# Shaping a minibinder for a DUF255 domain-containing protein

This site on a DUF255 domain-containing protein from Gammaproteobacteria posed a mixed chemical problem. Its loops and helices carried many arginines, with flexible stems and positively charged tips, alongside nonpolar side chains and exposed backbone. A 69-residue minibinder had to accommodate them all. Every structure and effect reported here was computed, not measured.

Target: MPEEVANAREQGKQGILIMFEMDECPFCHRMKQTVLNQPEVQAYFREHFINIPIDIEGDVEMVDFQGRTTTMKDFAVKQYRVRATPVFAFFDTNGRYIRRARYTGATRDKEEFLLLGRYVVEKAYLKEPFARYKRRMRQRDR

Starting binder, the initial working design: DEEFFQEFLRFRRLFFEQELEERREDFPDDIDEFIEDFRERLYFDLREFFPRDYREYFERVWRELMKLL

Co-folded model of the target and the binder:
């Protein structure tokens, strides 16, 4: 993860997005088929974030945000308390967890996922929960 | 089918519990808006997965989720 933080800074991105997932995950599949496969979503998230998949059942070795060696499973389950997938977790360019932007489950549609990305990019999480931001923005975008 | 619905309910309980636990710890003032938003997300998803029976299934799921508060 420290390399990904450095890459985000070097590329002028606003942070890191982790998708916590697993192989037998119907809502992960729904998210990939209905939202993440869309070019507009891919373009927006590639522009603003380093995007990382983490397998919550994986024994693959990785380095956490503190420079410690761990497994993908221990990272997801022990450090971030992931019990159900998908989980979308955001981190700033200092590697700090943006807890208020955490989102569990597939989004309704691509528009909701784009709003989640904007919520983080604009740092709106400093002012309000995503539910309030989303409701306000949907009213203005109509 | 009831078997598919029970699996759907199991996932919704896990999602709700995980999100609620996170907010109680860090953002307790966000909980009321989270609950309302989760209700809307649940209704939308039930319409997709159970288009004939989503109103009945919504009442059953929501009743179970409210027990967790």
């Amino acid at each position: 993860m420290p390399e990904e933080v450095a890459n985000a800074r070097e590329q002028g991105k606003q942070g890191i997005l982790i998708m916590f997932e697993m192989d037998e995950c119907p809502f992960c599949h729904r998210m990939k088929q209905t939202v993440l496969n869309q070019p507009e979503v891919q373009a927006y998230f590639r522009e603003h974030f380093i995007n990382i998949p983490i397998d919550i059942e994986g024994d693959v070795e990785m380095v956490d945000f503190q420079g410690r060696t761990t497994t993908m499973k221990d990272f997801a389950v022990k450090q971030y308390r992931v019990r159900a997938t998908p989980v979308f977790a955001f981190f700033d360019t200092n590697g700090r967890y943006i807890r208020r932007a955490r989102y569990t489950g597939a989004t309704r549609d691509k528009e909701e996922f784009l709003l989640l990305g904007r919520y983080v990019v604009e740092k709106a999480y400093l002012k309000e929960p995503f539910a309030r931001y989303k409701r306000r923005m949907r009213q203005r975008d109509r | 089918d009831e078997e598919f619905f029970q699996e759907f309910l199991r996932f919704r309980r896990l999602f709700f519990e995980q999100e609620l636990e996170e907010r109680r710890e860090d953002f307790p003032d966000d909980i009321d808006e989270f609950i309302e938003d989760f209700r809307e997300r649940l209704y939308f998803d039930l319409r997709e997965f159970f288009p004939r029976d989503y109103r009945e299934y919504f009442e059953r799921v929501w009743r179970e989720l409210m027990k967790l508060l």

Mutations always refer to the binder.

## 1. E19->Y and F27->Q

The predicted call on E19->Y with F27->Q was reduced binding. In the first helix, Y19 kept the hydrogen bond to the backbone of target T104 but lost the one to its side chain. In the loop, Q27 still lay against target R100 but left R99. Either loss could have mattered, and the pair was dropped.

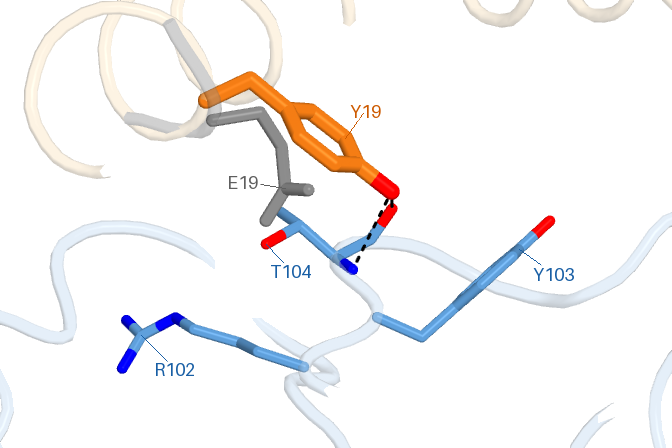
E19->Y near target R102, Y103 and T104, with the old side chain gray, the new one orange and target residues blue. Here and below, any dashes link polar atoms that lie close in one sampled model; the description keeps to bonds found in a majority of the models.

## 2. F27->T and F49->L

Compared with the working design, the F27->T, F49->L variant was predicted to bind about equally. T27 gave up target R99 and R100, and L49, in the second helix, gave up target F27 and R30. A new salt bridge from binder E19 to target R102 may have compensated. Neither mutation was kept.

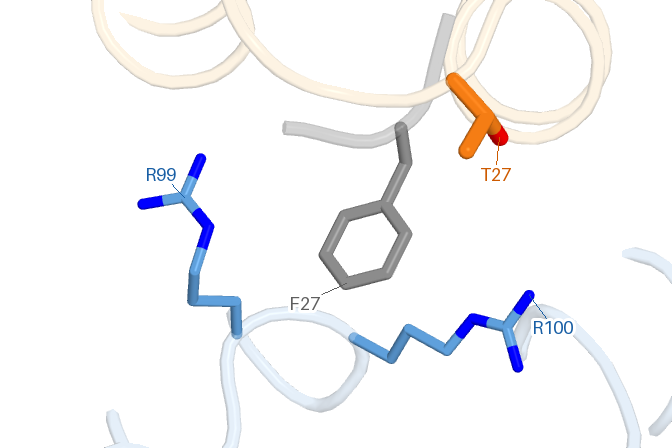
F27->T beside target R99 and R100.

## 3. F11->L and Q18->E

The F11->L, Q18->E variant was modelled as a roughly equivalent binder. In the first helix, L11 held target F27 but lost P26. E18 exchanged hydrogen bonds to target T104 and the R83 and A84 backbone for a salt bridge with R102, perhaps an even trade. The working design stayed.

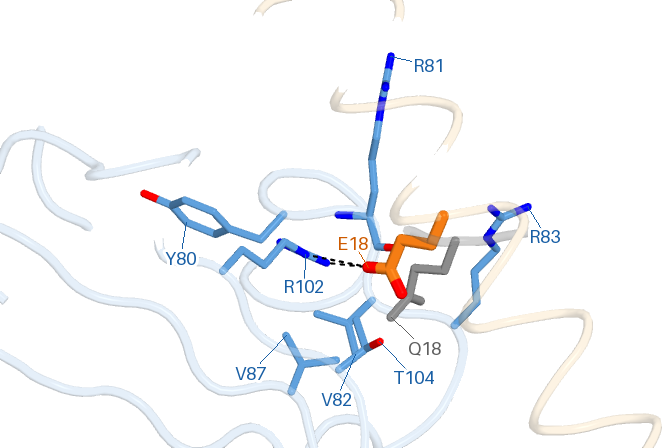
Q18->E among target R81, R83, R102 and T104.

## 4. F27->Y and E33->K

Predicted affinity after F27->Y and E33->K stood far below that of the working design. The variant could not be placed reliably on the target, leaving its contacts unknown. Binder E33, in the second helix, had paired with target R132 and R135, so lysine plausibly brought repulsion, although the tyrosine may have contributed. Both were discarded.

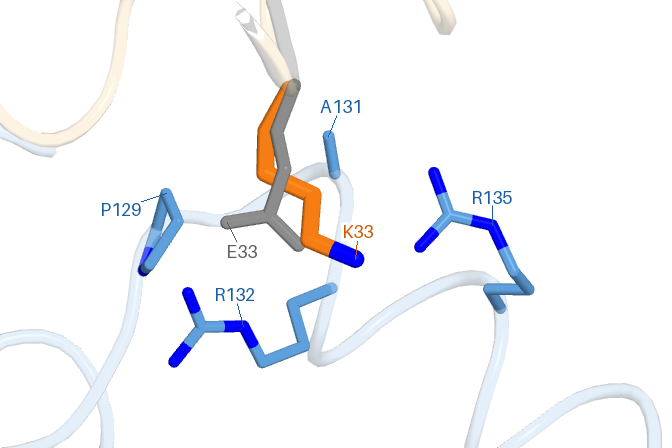
E33->K, laid onto the earlier design's pose, near target R132 and R135.

## 5. R12->E and E19->R

Following R12->E and E19->R, computed affinity was roughly maintained. E12 removed a positive charge near target R30 and settled against target F27. R19 engaged target Y103 and T104, but binder Q18 lost its hydrogen bonds. Gains and losses may have cancelled, and the pair was set aside.

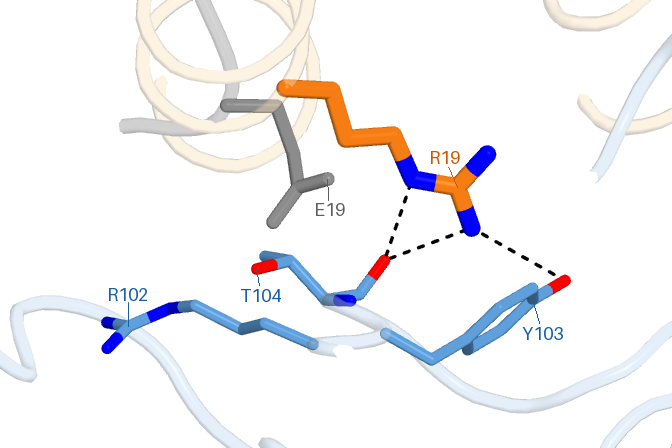
E19->R beside target R102, Y103 and T104.

## 6. L14->V and D37->S

Carrying L14->V and D37->S, the modelled complex appeared less stable. V14 made firmer contact with target A84, but S37, in the second helix, lost the salt bridge to target K134 and only grazed A131. That lost charge pair seemed the likelier cause. Neither mutation advanced.

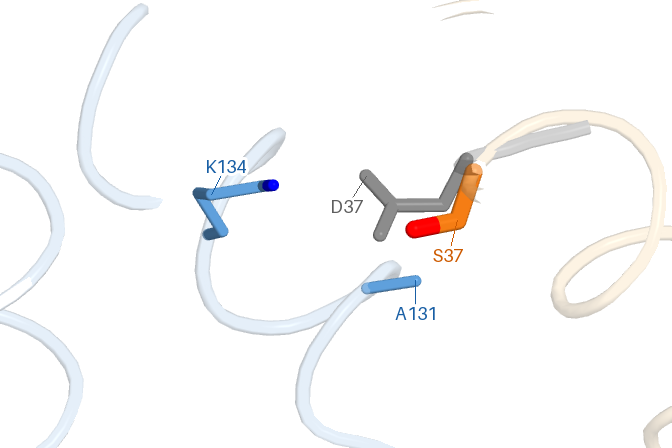
D37->S near target A131 and K134.

## 7. R12->E and E33->D

For R12->E with E33->D, the predicted call was enhanced binding. E12 again removed the like charge near target R30. The shorter D33 kept the bridges to target R132 and R135 while resting on P129, and binder E17 gained a bridge to target R83. R12->E had brought no net gain alongside E19->R, so credit remained with the pair, which entered the working design.

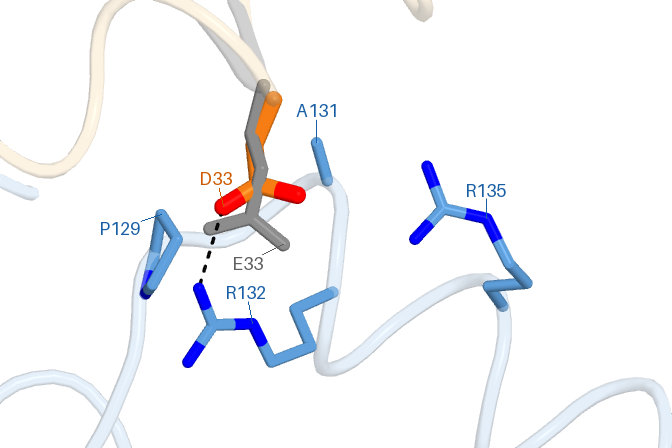
E33->D beside target P129, R132 and R135.

## 8. F27->L and D30->T

Against the updated working design, the F27->L, D30->T variant was expected to bind more weakly. Both positions lost target R100: L27 no longer touched it steadily, and neutral T30 kept P129 but could not form a salt bridge. Binder D26 switched from target R99 to R100, apparently without repairing the loss. The pair was rejected.

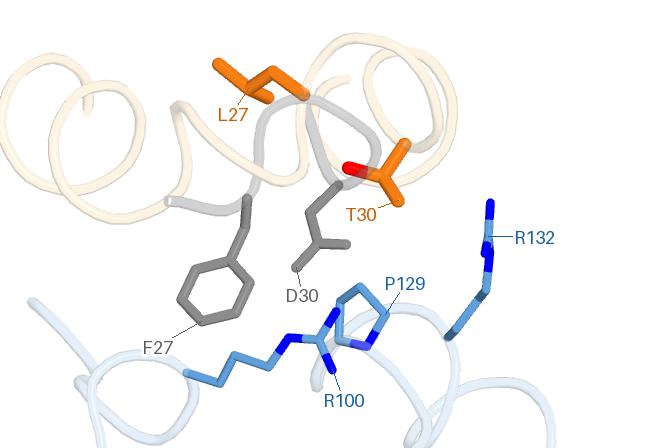
D30->T and F27->L near target R100, P129 and R132.

## 9. E12->D and D26->E

The E12->D, D26->E variant came out as a comparable binder in the prediction. D12 fell away from target F27, while E26, at the end of the first helix, preserved the bridge to target R99. Charge seemed more important than length at these positions. Neither was adopted.

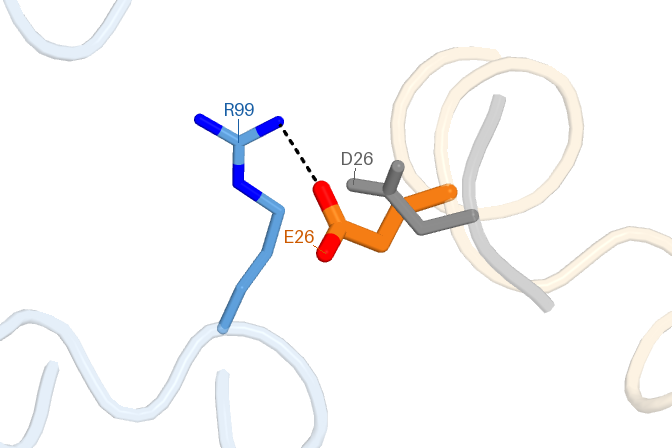
D26->E beside target R99.

## 10. F8->I and F49->Y

Predicted affinity after F8->I and F49->Y stood above that of the working design. I8 touched target P26 as well as F27. Y49 retained packing on target F27 and R30 and added contact with P26, including a hydrogen bond to its backbone, which a hydroxyl makes possible. Fuller coverage of this patch probably helped, and both were carried forward.

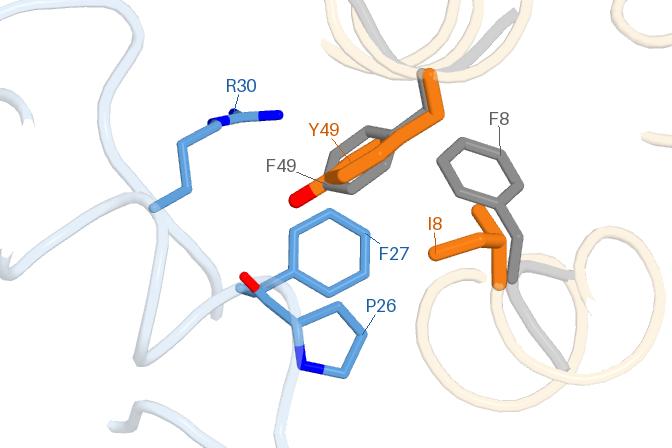
F49->Y and F8->I around target P26, F27 and R30.

## 11. F15->Q and E21->T

Following F15->Q and E21->T, computed affinity decreased sharply. From the first helix, binder F15 had spanned target F27, A84, T85, T104 and G105. Glutamine hydrogen-bonded to the T85 backbone but lost target F27 and G105, while T21 surrendered bridges to target R81 and R83. Both nonpolar packing and charge pairing probably suffered. The pair was dropped.

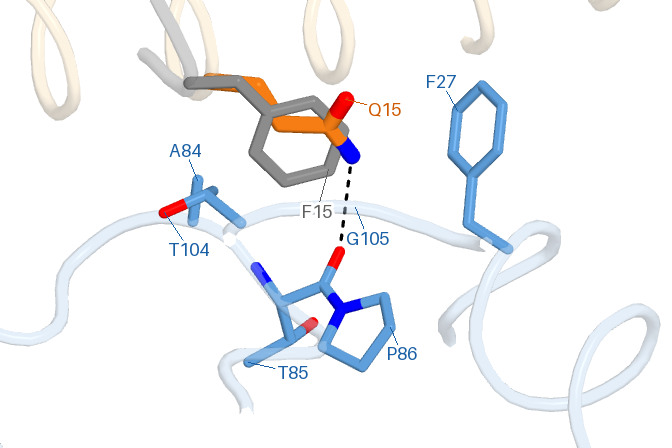
F15->Q among target F27, A84, T85, T104 and G105.

## 12. E7->D, F11->I, F27->I and F44->Q

Carrying E7->D, F11->I, F27->I and F44->Q, the modelled complex appeared much less stable. D7 lost its marginal contacts, I11 lost target C25, and I27 lost target R99. Q44 added a hydrogen bond to target R108. Thinner packing was a possible cause, but earlier replacements at 11 and 27 had been tolerated, and no single mutation could be blamed. None was kept.

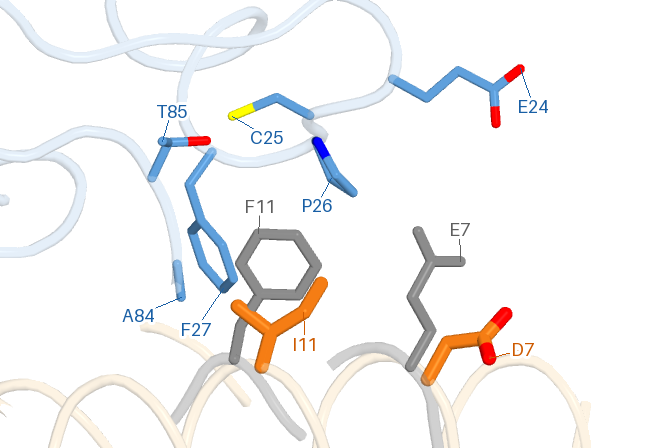
F11->I and E7->D near target E24, C25, P26 and F27.

## 13. E22->L, F27->M, R41->Q and E48->V

The predicted call on E22->L, F27->M, R41->Q and E48->V was enhanced binding. L22 lay against target R81 and R102, and binder E19 took over the bridge to R102. M27 retained target R99 and R100, while V48 gained firmer contact with R30. Q41 kept the hydrogen bonds to target Y103 and the T104 backbone without arginine's charge. Nonpolar contact with arginine stems and less repulsion may both have helped. All four joined the working design.

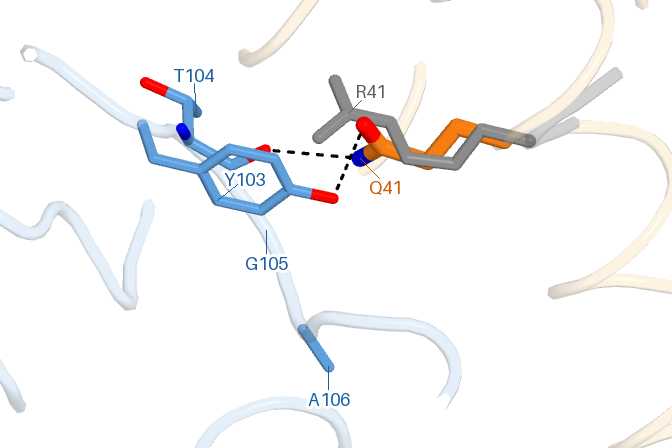
R41->Q beside target Y103 and T104.

## 14. E7->Q and L9->K

The E7->Q, L9->K variant and the working design were predicted to bind about the same. Q7 rested on target P26, and position 9 had no lasting target contact with either side chain. Both seemed peripheral, and neither mutation was retained.

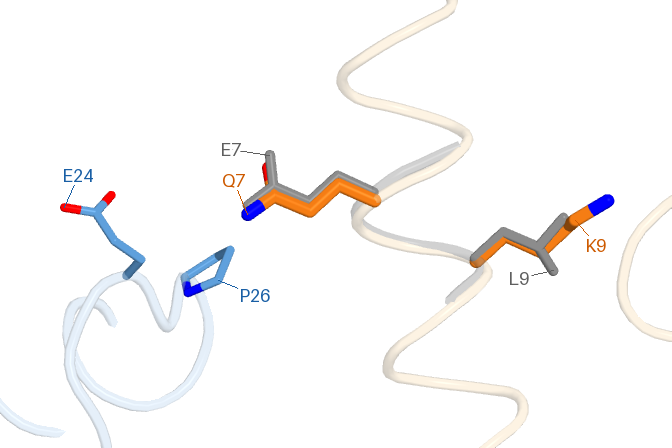
E7->Q and L9->K with target E24 and P26.

## 15. L14->S and F15->D

The L14->S, F15->D variant was modelled as a far weaker binder. S14 left target A84, and D15 kept only T104 from the phenylalanine's broad footprint. Binder I8 also lost target P26 and F27. As in step 11, a polar residue seemed to fill position 15 poorly, though neither step isolated it. Both mutations were discarded.

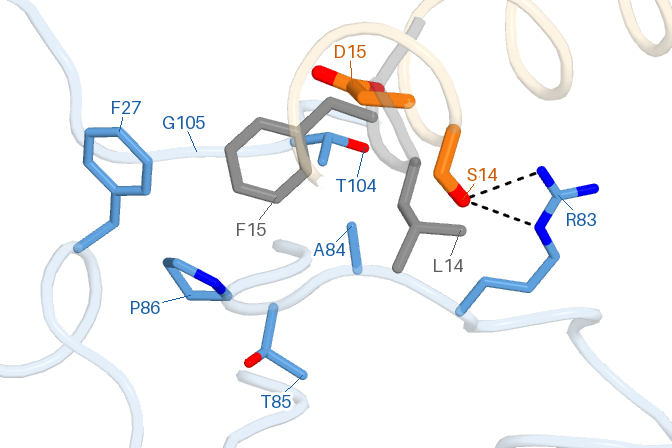
F15->D and L14->S near target F27, A84, T85 and T104.

## 16. E12->W and D26->Y

Predicted affinity after E12->W and D26->Y stood well below that of the working design. W12 still touched target F27 and Y26 still touched target R99, but the R99 salt bridge was gone. Removing two acids from this positive surface plausibly hurt, as might the added bulk. Neither was kept.

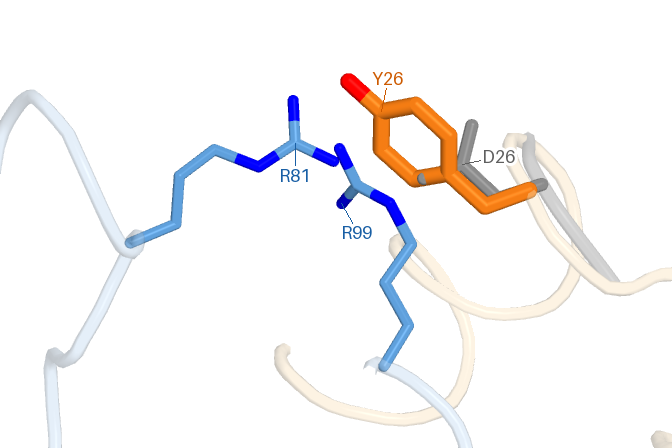
D26->Y near target R81 and R99.

## The final design

The best design came from step 13 and combined R12->E, E33->D, F8->I, F49->Y, E22->L, F27->M, R41->Q and E48->V. It was predicted to bind far better than the start, with a confidently modelled interface.

Final binder: DEEFFQEILRFERLFFEQELELRREDMPDDIDDFIEDFREQLYFDLRVYFPRDYREYFERVWRELMKLL

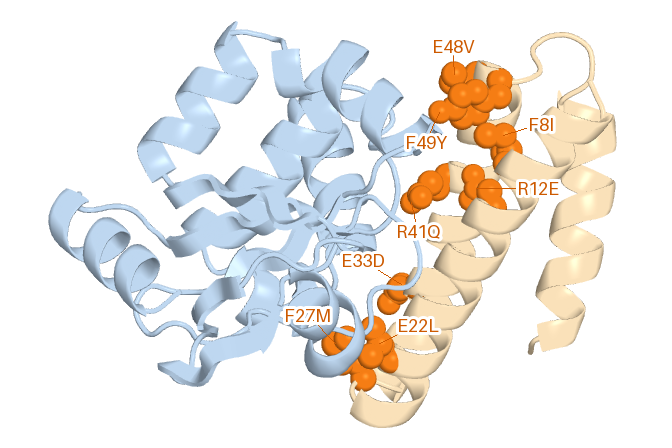
The whole final complex, with the target pale blue, the binder pale orange and side chains that differ from the start as orange spheres.

## What the predictions favor

The predictions favored a nonpolar center, with binder F15 spanning target F27 and the A84 and T104 loops, and binder I8, F11 and Y49 covering target P26 and F27.

Around it they favored acids: binder E21 facing target R81 and R83, D or E at 26 facing R99, D30 facing R100, D33 facing R132, and D37 facing K134. Binder L22, M27 and V48 supplied nonpolar contact with target arginines, while E19 and Q41 hydrogen-bonded around target Y103 and T104.

The changes to avoid were polar residues at 15, loss of those acids, lysine at 33, and bulky aromatics at 12 and 26 together. Position 27 showed no simple rule. Because mutations always came in groups, each preference remains an inference.